# Tuning a minibinder against an Actinomycetes cupin protein

The starting design is a 64-residue minibinder that lays a strand and a helix against its target, a cupin domain-containing protein from Actinomycetes.

Target sequence: MIERWQLWMGETHVAPQAVSSNHHHGESETAISVRSGHPEFVFHDGDREVRIATAPGDYVFVPPYLPHREENPDPTAPAEVVIARSTQEAIVVNLPGLYPL

Starting binder sequence: GSSEIYTVRVETPDGRIIEVEVKSEAMAVVLEAMLKDMFRKYPDKPINLRRYPNGSFVISVDDQ

Structure prediction before any mutation:
């Protein structure tokens, strides 16, 4: 039996020079649509740290349990993103790093 | 949660197929809509899919 259909969507403003905690979203899948700015996403692919620079129009998908962080390296311009998550509640599990310990 | 996988399959304006997998039906529906909206907004720009070993992916518009 399929669980109840769930989705959360929101628009997020990412301040200049912001750096999020390292975290994952548990069972939630996350899709990110970059509306403006050039936010960066950092994760570990099992071998190394990977940094993804983005531009307006890009979409990023983050699977369940994937440790990552967001950064906006721009000194003055904010970034705006639309986020979709596959659970209604916001699941944020803060981590000491990007690589599983 | 279900162990089911949902496939999002869309054709880019230049005729290539983007096919990705997600674990939520709701996410599949939304992602398909987002991708089709991207294609409408940027019909003449190349669309690139990058996949990573950890299961993440990025779909980018080649910007000028």
């Amino acid at each position: 039996m399929i669980e109840r259909w769930q989705l959360w969507m929101g628009e997020t403003h990412v301040a200049p020079q912001a750096v999020s905690s390292n975290h994952h979203h548990g069972e939630s899948e996350t899709a990110i649509s970059v509306r403006s700015g050039h936010p960066e996403f950092v994760f570990h692919d099992g071998d190394r740290e990977v940094r993804i620079a983005t531009a307006p129009g890009d979409y990023v998908f983050v699977p369940p349990y994937l440790p990552h962080r967001e950064e906006n390296p721009d000194p003055t311009a904010p970034a705006e993103v639309v986020i979709a998550r596959s659970t209604q509640e916001a699941i944020v599990v803060n981590l000491p790093g990007l690589y599983p310990l | 949660g279900s162990s089911e996988i949902y496939t999002v399959r869309v054709e880019t304006p230049d005729g290539r197929i983007i096919e990705v997998e997600v674990k939520s039906e709701a996410m599949a529906v939304v992602l398909e809509a987002m991708l089709k909206d991207m294609f409408r907004k940027y019909p003449d720009k190349p669309i690139n899919l990058r996949r990573y070993p950890n299961g993440s992916f990025v779909i980018s518009v080649d910007d000028q």

The binder's fourth strand pairs with a target strand, making backbone hydrogen bonds from F57 and I59 to target F61 and Y59. Its helix rests on target W5, L7 and Y59, with binder M27 tucked between target E29, A31 and A84 through S86. Every structure and every effect on binding here is computed, not measured. Each variant is compared with the baseline, the best design so far.

## 1. Y52→F and F57→I

Problem: What follows from Y52→F in the binder's third strand and F57→I in its fourth?

Solution: Predicted binding is far weaker, with no reliable placement of the binder. Y52 loses its hydroxyl beside target F43, V50 and I52, and F57 loses the ring that meets target F61. Either could be responsible.

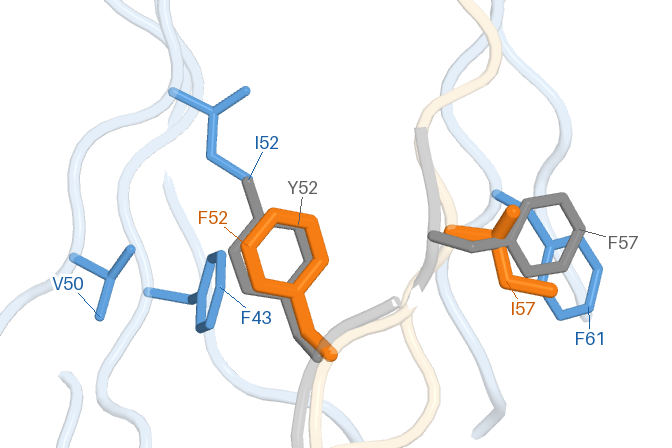
Binder Y52→F and F57→I, with old side chains gray, new ones orange, and target F43, V50, I52 and F61 blue. Only one of the repeated predictions is pictured each time, with dashes for its possible hydrogen bonds; only those that persist from model to model count as bonds in the text.

## 2. E11→K and M38→L

Problem: How does the binder fare with E11→K in its first strand and M38→L in its helix?

Solution: Predicted binding is essentially unchanged, so the baseline stands. Position 11 has no lasting contact either way. L38 keeps methionine's contact with target Y59 and reaches target G57, which binder Y42 releases.

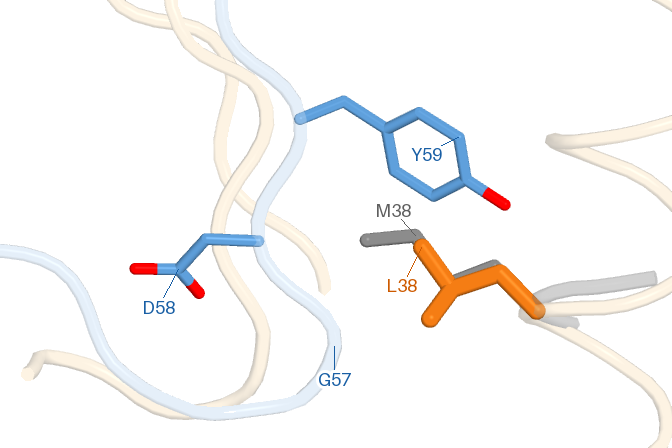
Binder M38→L beside target G57, D58 and Y59.

## 3. V22→A and F57→M

Problem: What does V22→A, in the binder's second strand, do together with F57→M?

Solution: The calculation strongly disfavors the pair and finds no convincing complex. Both original side chains lean on target F61, so the mutations may leave that ring poorly covered.

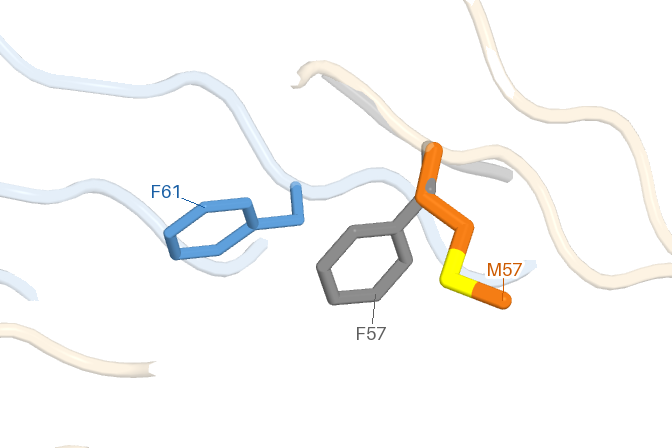
Binder F57→M beside target F61.

## 4. Y52→N

Problem: What happens when Y52→N puts a small amide in the binder's third strand?

Solution: Predicted binding is reduced. Tyrosine spans target F43, V50 and I52, whereas asparagine only grazes I52. It is probably too short and polar for this hydrophobic patch.

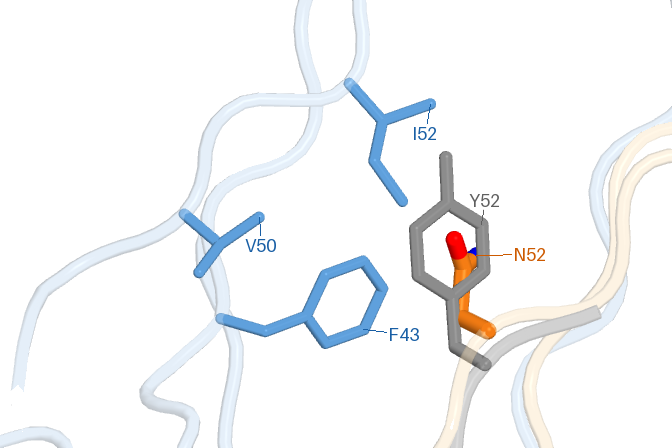
Binder Y52→N near target F43, V50 and I52.

## 5. M38→F and Y52→N

Problem: What if the helix mutation M38→F accompanies Y52→N?

Solution: The predicted loss is large, and the binder's position becomes uncertain. Y52→N alone costs less, suggesting that a rigid ring fits poorly where M38 meets target Y59.

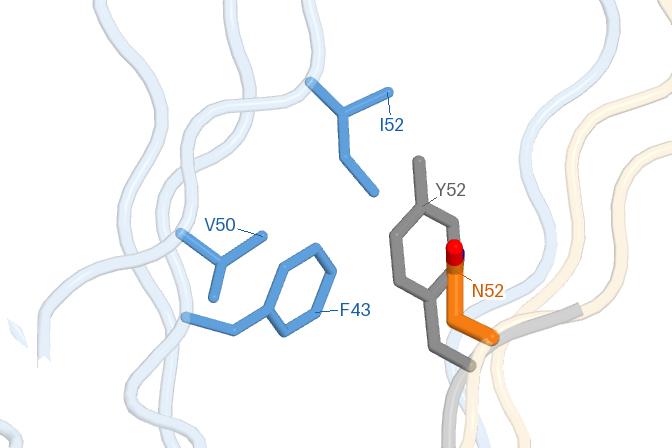
Binder Y52→N with target F43, V50 and I52.

## 6. V22→N and F57→L

Problem: How do the binder strand mutations V22→N and F57→L perform?

Solution: The modelled interaction gets much weaker, leaving no trustworthy arrangement. Target F61 plausibly loses hydrophobic packing as one partner turns polar and the other gives up its ring.

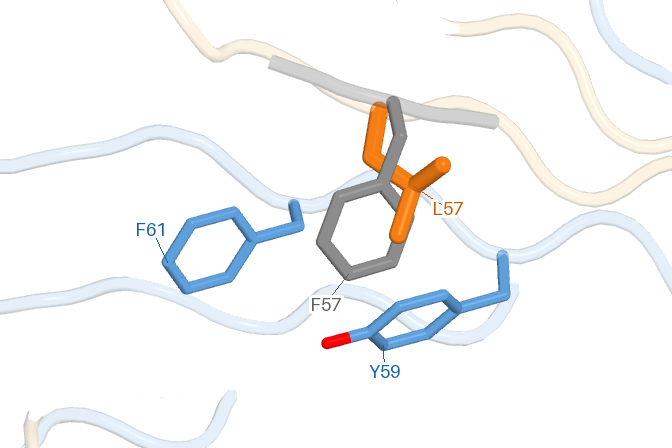
Binder F57→L near target Y59 and F61.

## 7. N54→D

Problem: What is the effect of N54→D in a binder loop?

Solution: Predicted binding is sharply reduced, and no dependable pose emerges. N54 lies against target D45 and L66. Aspartate has nearly the same shape but is negative, so repulsion from D45 is a likely cause.

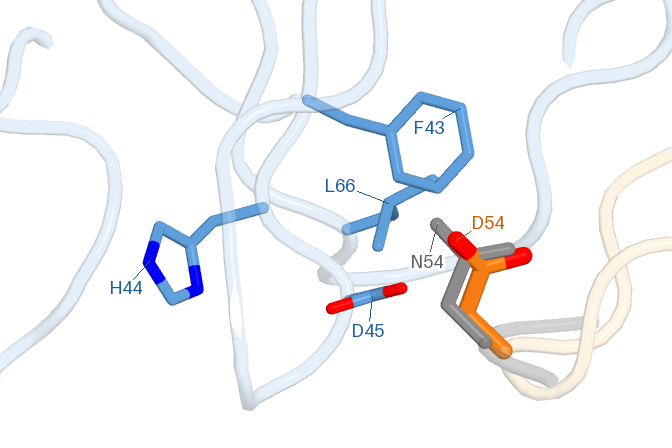
Binder N54→D near target F43, H44, D45 and L66.

## 8. E25→Q and V58→D

Problem: What comes of E25→Q in the binder's helix and V58→D in its fourth strand?

Solution: Predicted binding stays about level, and neither mutation is kept. Q25 lets go of target W5, while binder S24 gains a hydrogen bond to target E29. Despite its charge, D58 sits on target I52 and V60 as valine does.

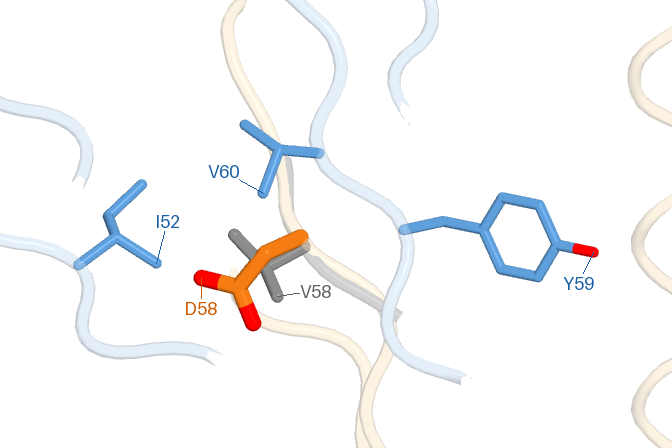
Binder V58→D beside target I52, Y59 and V60.

## 9. M27→T and F57→L

Problem: How does the helix mutation M27→T combine with F57→L?

Solution: A large predicted loss follows, without a credible docked structure. Threonine probably cannot match methionine's reach across target E29, A31 and A84 through S86, but the ring facing target F61 also disappears.

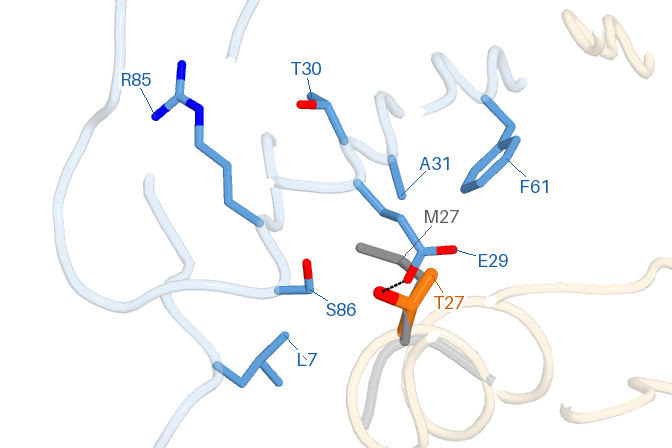
Binder M27→T among target E29, A31, R85 and S86.

## 10. K36→E

Problem: Does K36→E, a charge reversal in the binder's helix, matter?

Solution: Predicted binding is about the same. Neither side chain engages the target consistently, and the starting design remains the baseline.

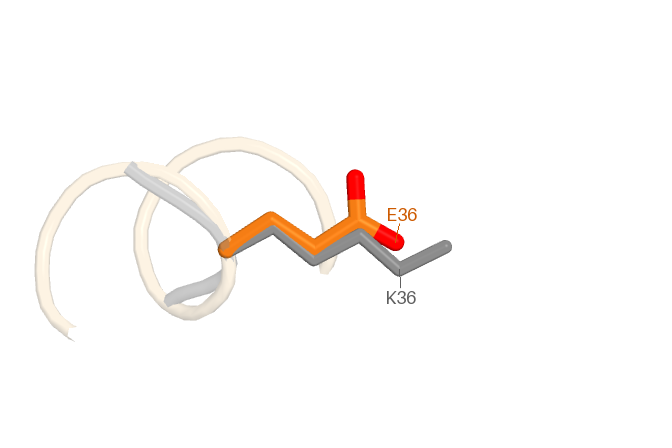
Binder K36→E, with no target residue close enough to draw.

## 11. S56→A

Problem: What does S56→A do in the binder's fourth strand?

Solution: Predicted binding is improved, and A56 joins the baseline. Both residues merely brush target F43, F61, P63 and L66, so the contacts do not explain the result. Removing a hydroxyl may suit these nonpolar surroundings.

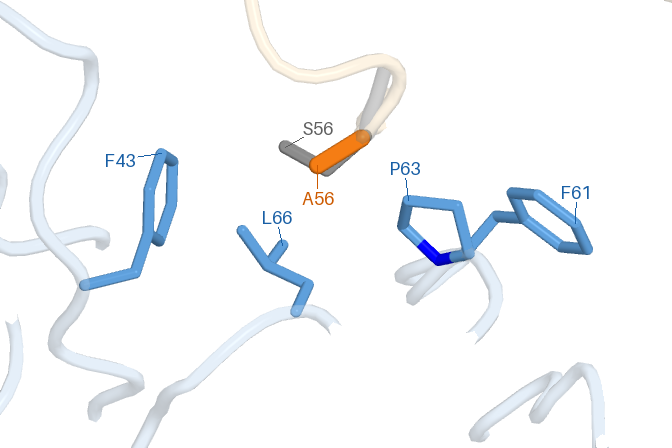
Binder S56→A near target F43, F61, P63 and L66.

## 12. M27→Y and V61→I

Problem: What results from M27→Y in the binder's helix and V61→I in its fourth strand?

Solution: Predicted binding is much weaker. Y27 adds hydrogen bonds to the backbone of target T30 and A31 and touches target F61, but loses target R85. I61 keeps its backbone bond to target D58 while leaving G57. Tyrosine's bulk may fit awkwardly, though neither mutation is isolated.

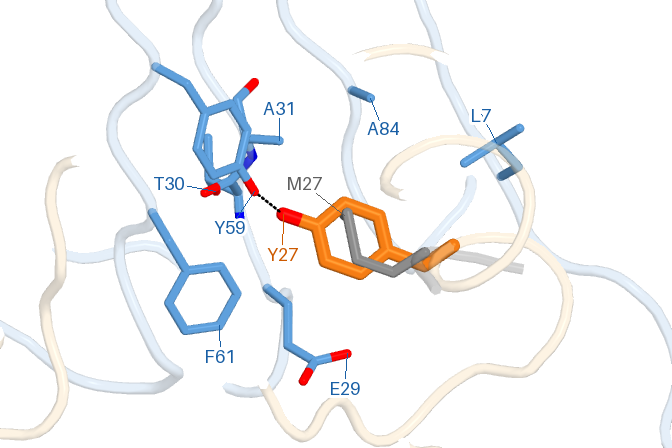
Binder M27→Y among target E29, T30, A31, F61 and A84.

## 13. K41→R and I59→V

Problem: How do K41→R in the binder's helix and I59→V in its fourth strand fare?

Solution: The modelled interaction gets stronger, and both are carried forward. Position 41 still lacks a stable contact, and V59 preserves the backbone pairing with target Y59. The contacts offer no explanation.

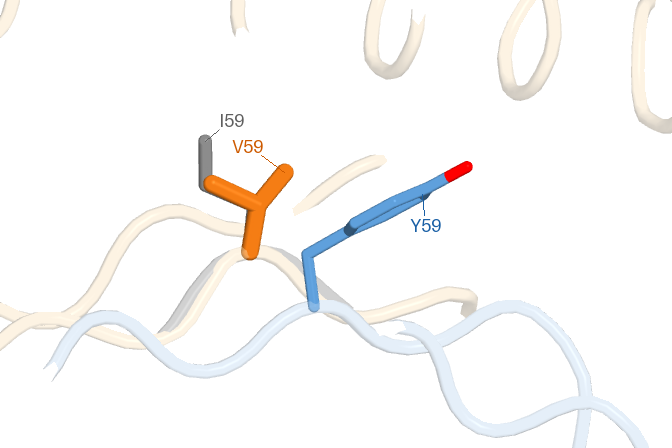
Binder I59→V beside target Y59.

## 14. E25→V

Problem: What happens when E25→V removes a charge from the binder's helix?

Solution: There is no clear predicted change, so E25 stays. Its contact with target W5 disappears with valine. New hydrogen bonds from binder S24 and R41 to target E29 and Y59 may compensate, as may M27 reaching target F61.

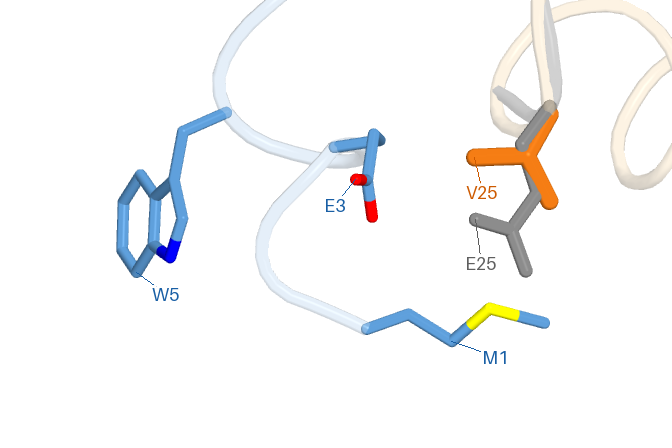
Binder E25→V near target M1, E3 and W5.

## 15. K23→Y and A26→T

Problem: What do K23→Y in a binder loop and A26→T in the helix produce?

Solution: The pair is favored by the calculation and enters the baseline. Y23 retains the backbone hydrogen bond to target E29 and now lies against E29, F61, P63 and P64. T26 keeps target L7 but loses W5. Binder S24 gains a hydrogen bond to target E29, and M27 trades target A84 for F61. Aromatic rings pack well on proline and phenylalanine, which could help, but the mutations' contributions cannot be separated.

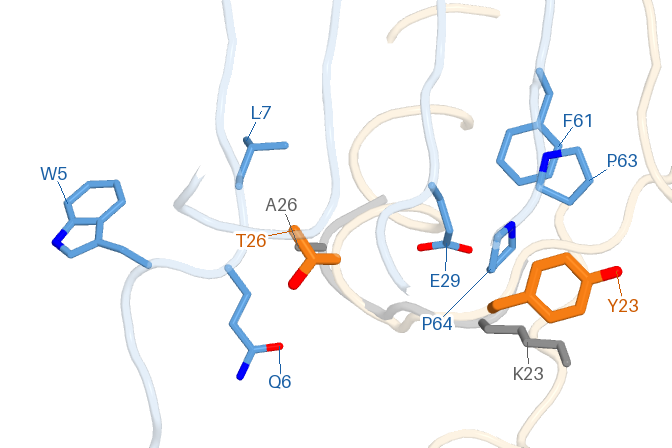
Binder K23→Y and A26→T with target W5, L7, E29, F61, P63 and P64.

## 16. M27→Q and M34→L

Problem: How does the binder respond to M27→Q and M34→L in its helix?

Solution: Predicted binding falls steeply. Q27 hydrogen-bonds to the backbone of target E29 and A84 but gives up packing against A31, F61, R85 and S86. L34 keeps target Y59 and adds S33. As with Y27, new hydrogen bonds may be a poor exchange for methionine's flexible, nonpolar fit.

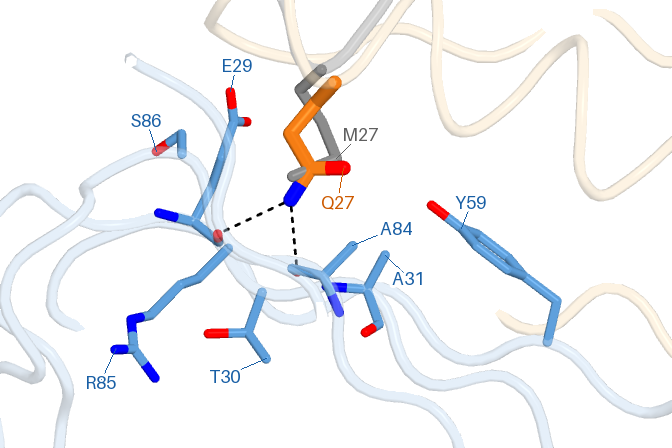
Binder M27→Q among target E29, A31, A84, R85 and S86.

## 17. A56→V and F57→N

Problem: What follows from A56→V and F57→N, neighbors in the binder's fourth strand?

Solution: The modelled interaction gets weaker. V56 presses more closely on target F43 and L66, and binder L35 reaches target Y59. N57 keeps the backbone bond to target F61 but loses the side-chain packing, which may outweigh those additions.

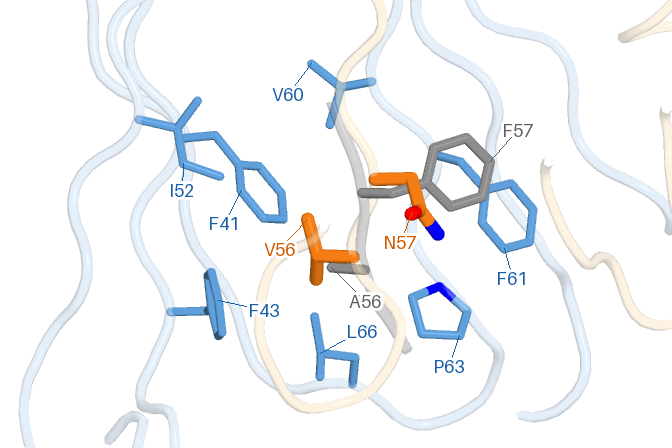
Binder A56→V and F57→N near target F43, F61, P63 and L66.

## 18. Y52→R

Problem: What does Y52→R do in the binder's third strand?

Solution: It brings a predicted loss. Arginine holds target I52 but abandons F43 and V50, and binder N54 also loses target F43. Although binder T26 and P53 regain target W5 and D45, a long charged chain seems no substitute for the ring.

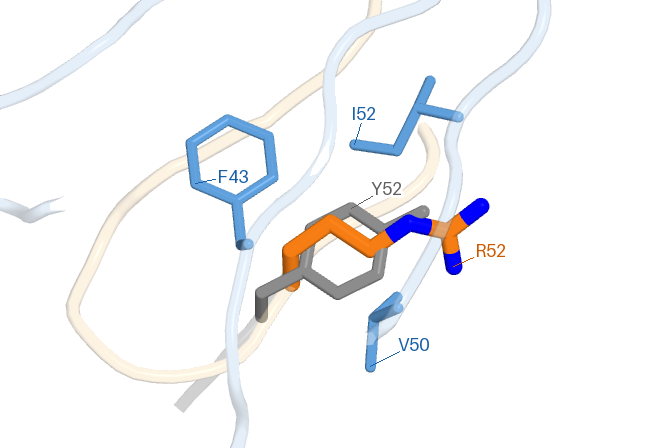
Binder Y52→R beside target F43, V50 and I52.

## What this target wants

The best design carries K23→Y, A26→T, K41→R, S56→A and I59→V. Its predicted binding is far stronger than the starting design's, and its interface is modelled with confidence.

Final binder sequence: GSSEIYTVRVETPDGRIIEVEVYSETMAVVLEAMLKDMFRRYPDKPINLRRYPNGAFVVSVDDQ

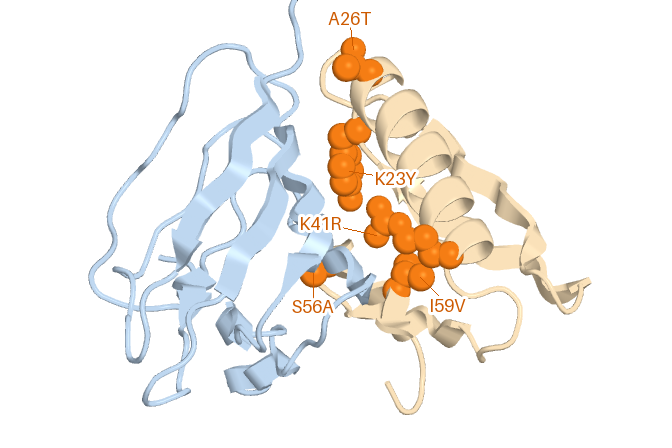
The final complex, with the target pale blue, the binder pale orange and side chains that differ from the start as orange spheres.

The predictions favor a binder strand paired through positions 57 and 59 with target F61 and Y59, surrounded by hydrophobic packing. On the binder, they favor tyrosine at 52 over target F43, V50 and I52, neutral asparagine at 54, and small, nonpolar alanine at 56. Paired mutations give less direct support for flexible methionine at 27 and for V22, Y23 and F57 gathered around target F61.

Binder positions 11, 25 and 36 appear tolerant. The calculations argue against a negative charge at 54, an amide or charged side chain at 52 and, in every combination tried, replacing M27 or F57, even when the replacement offers extra hydrogen bonds.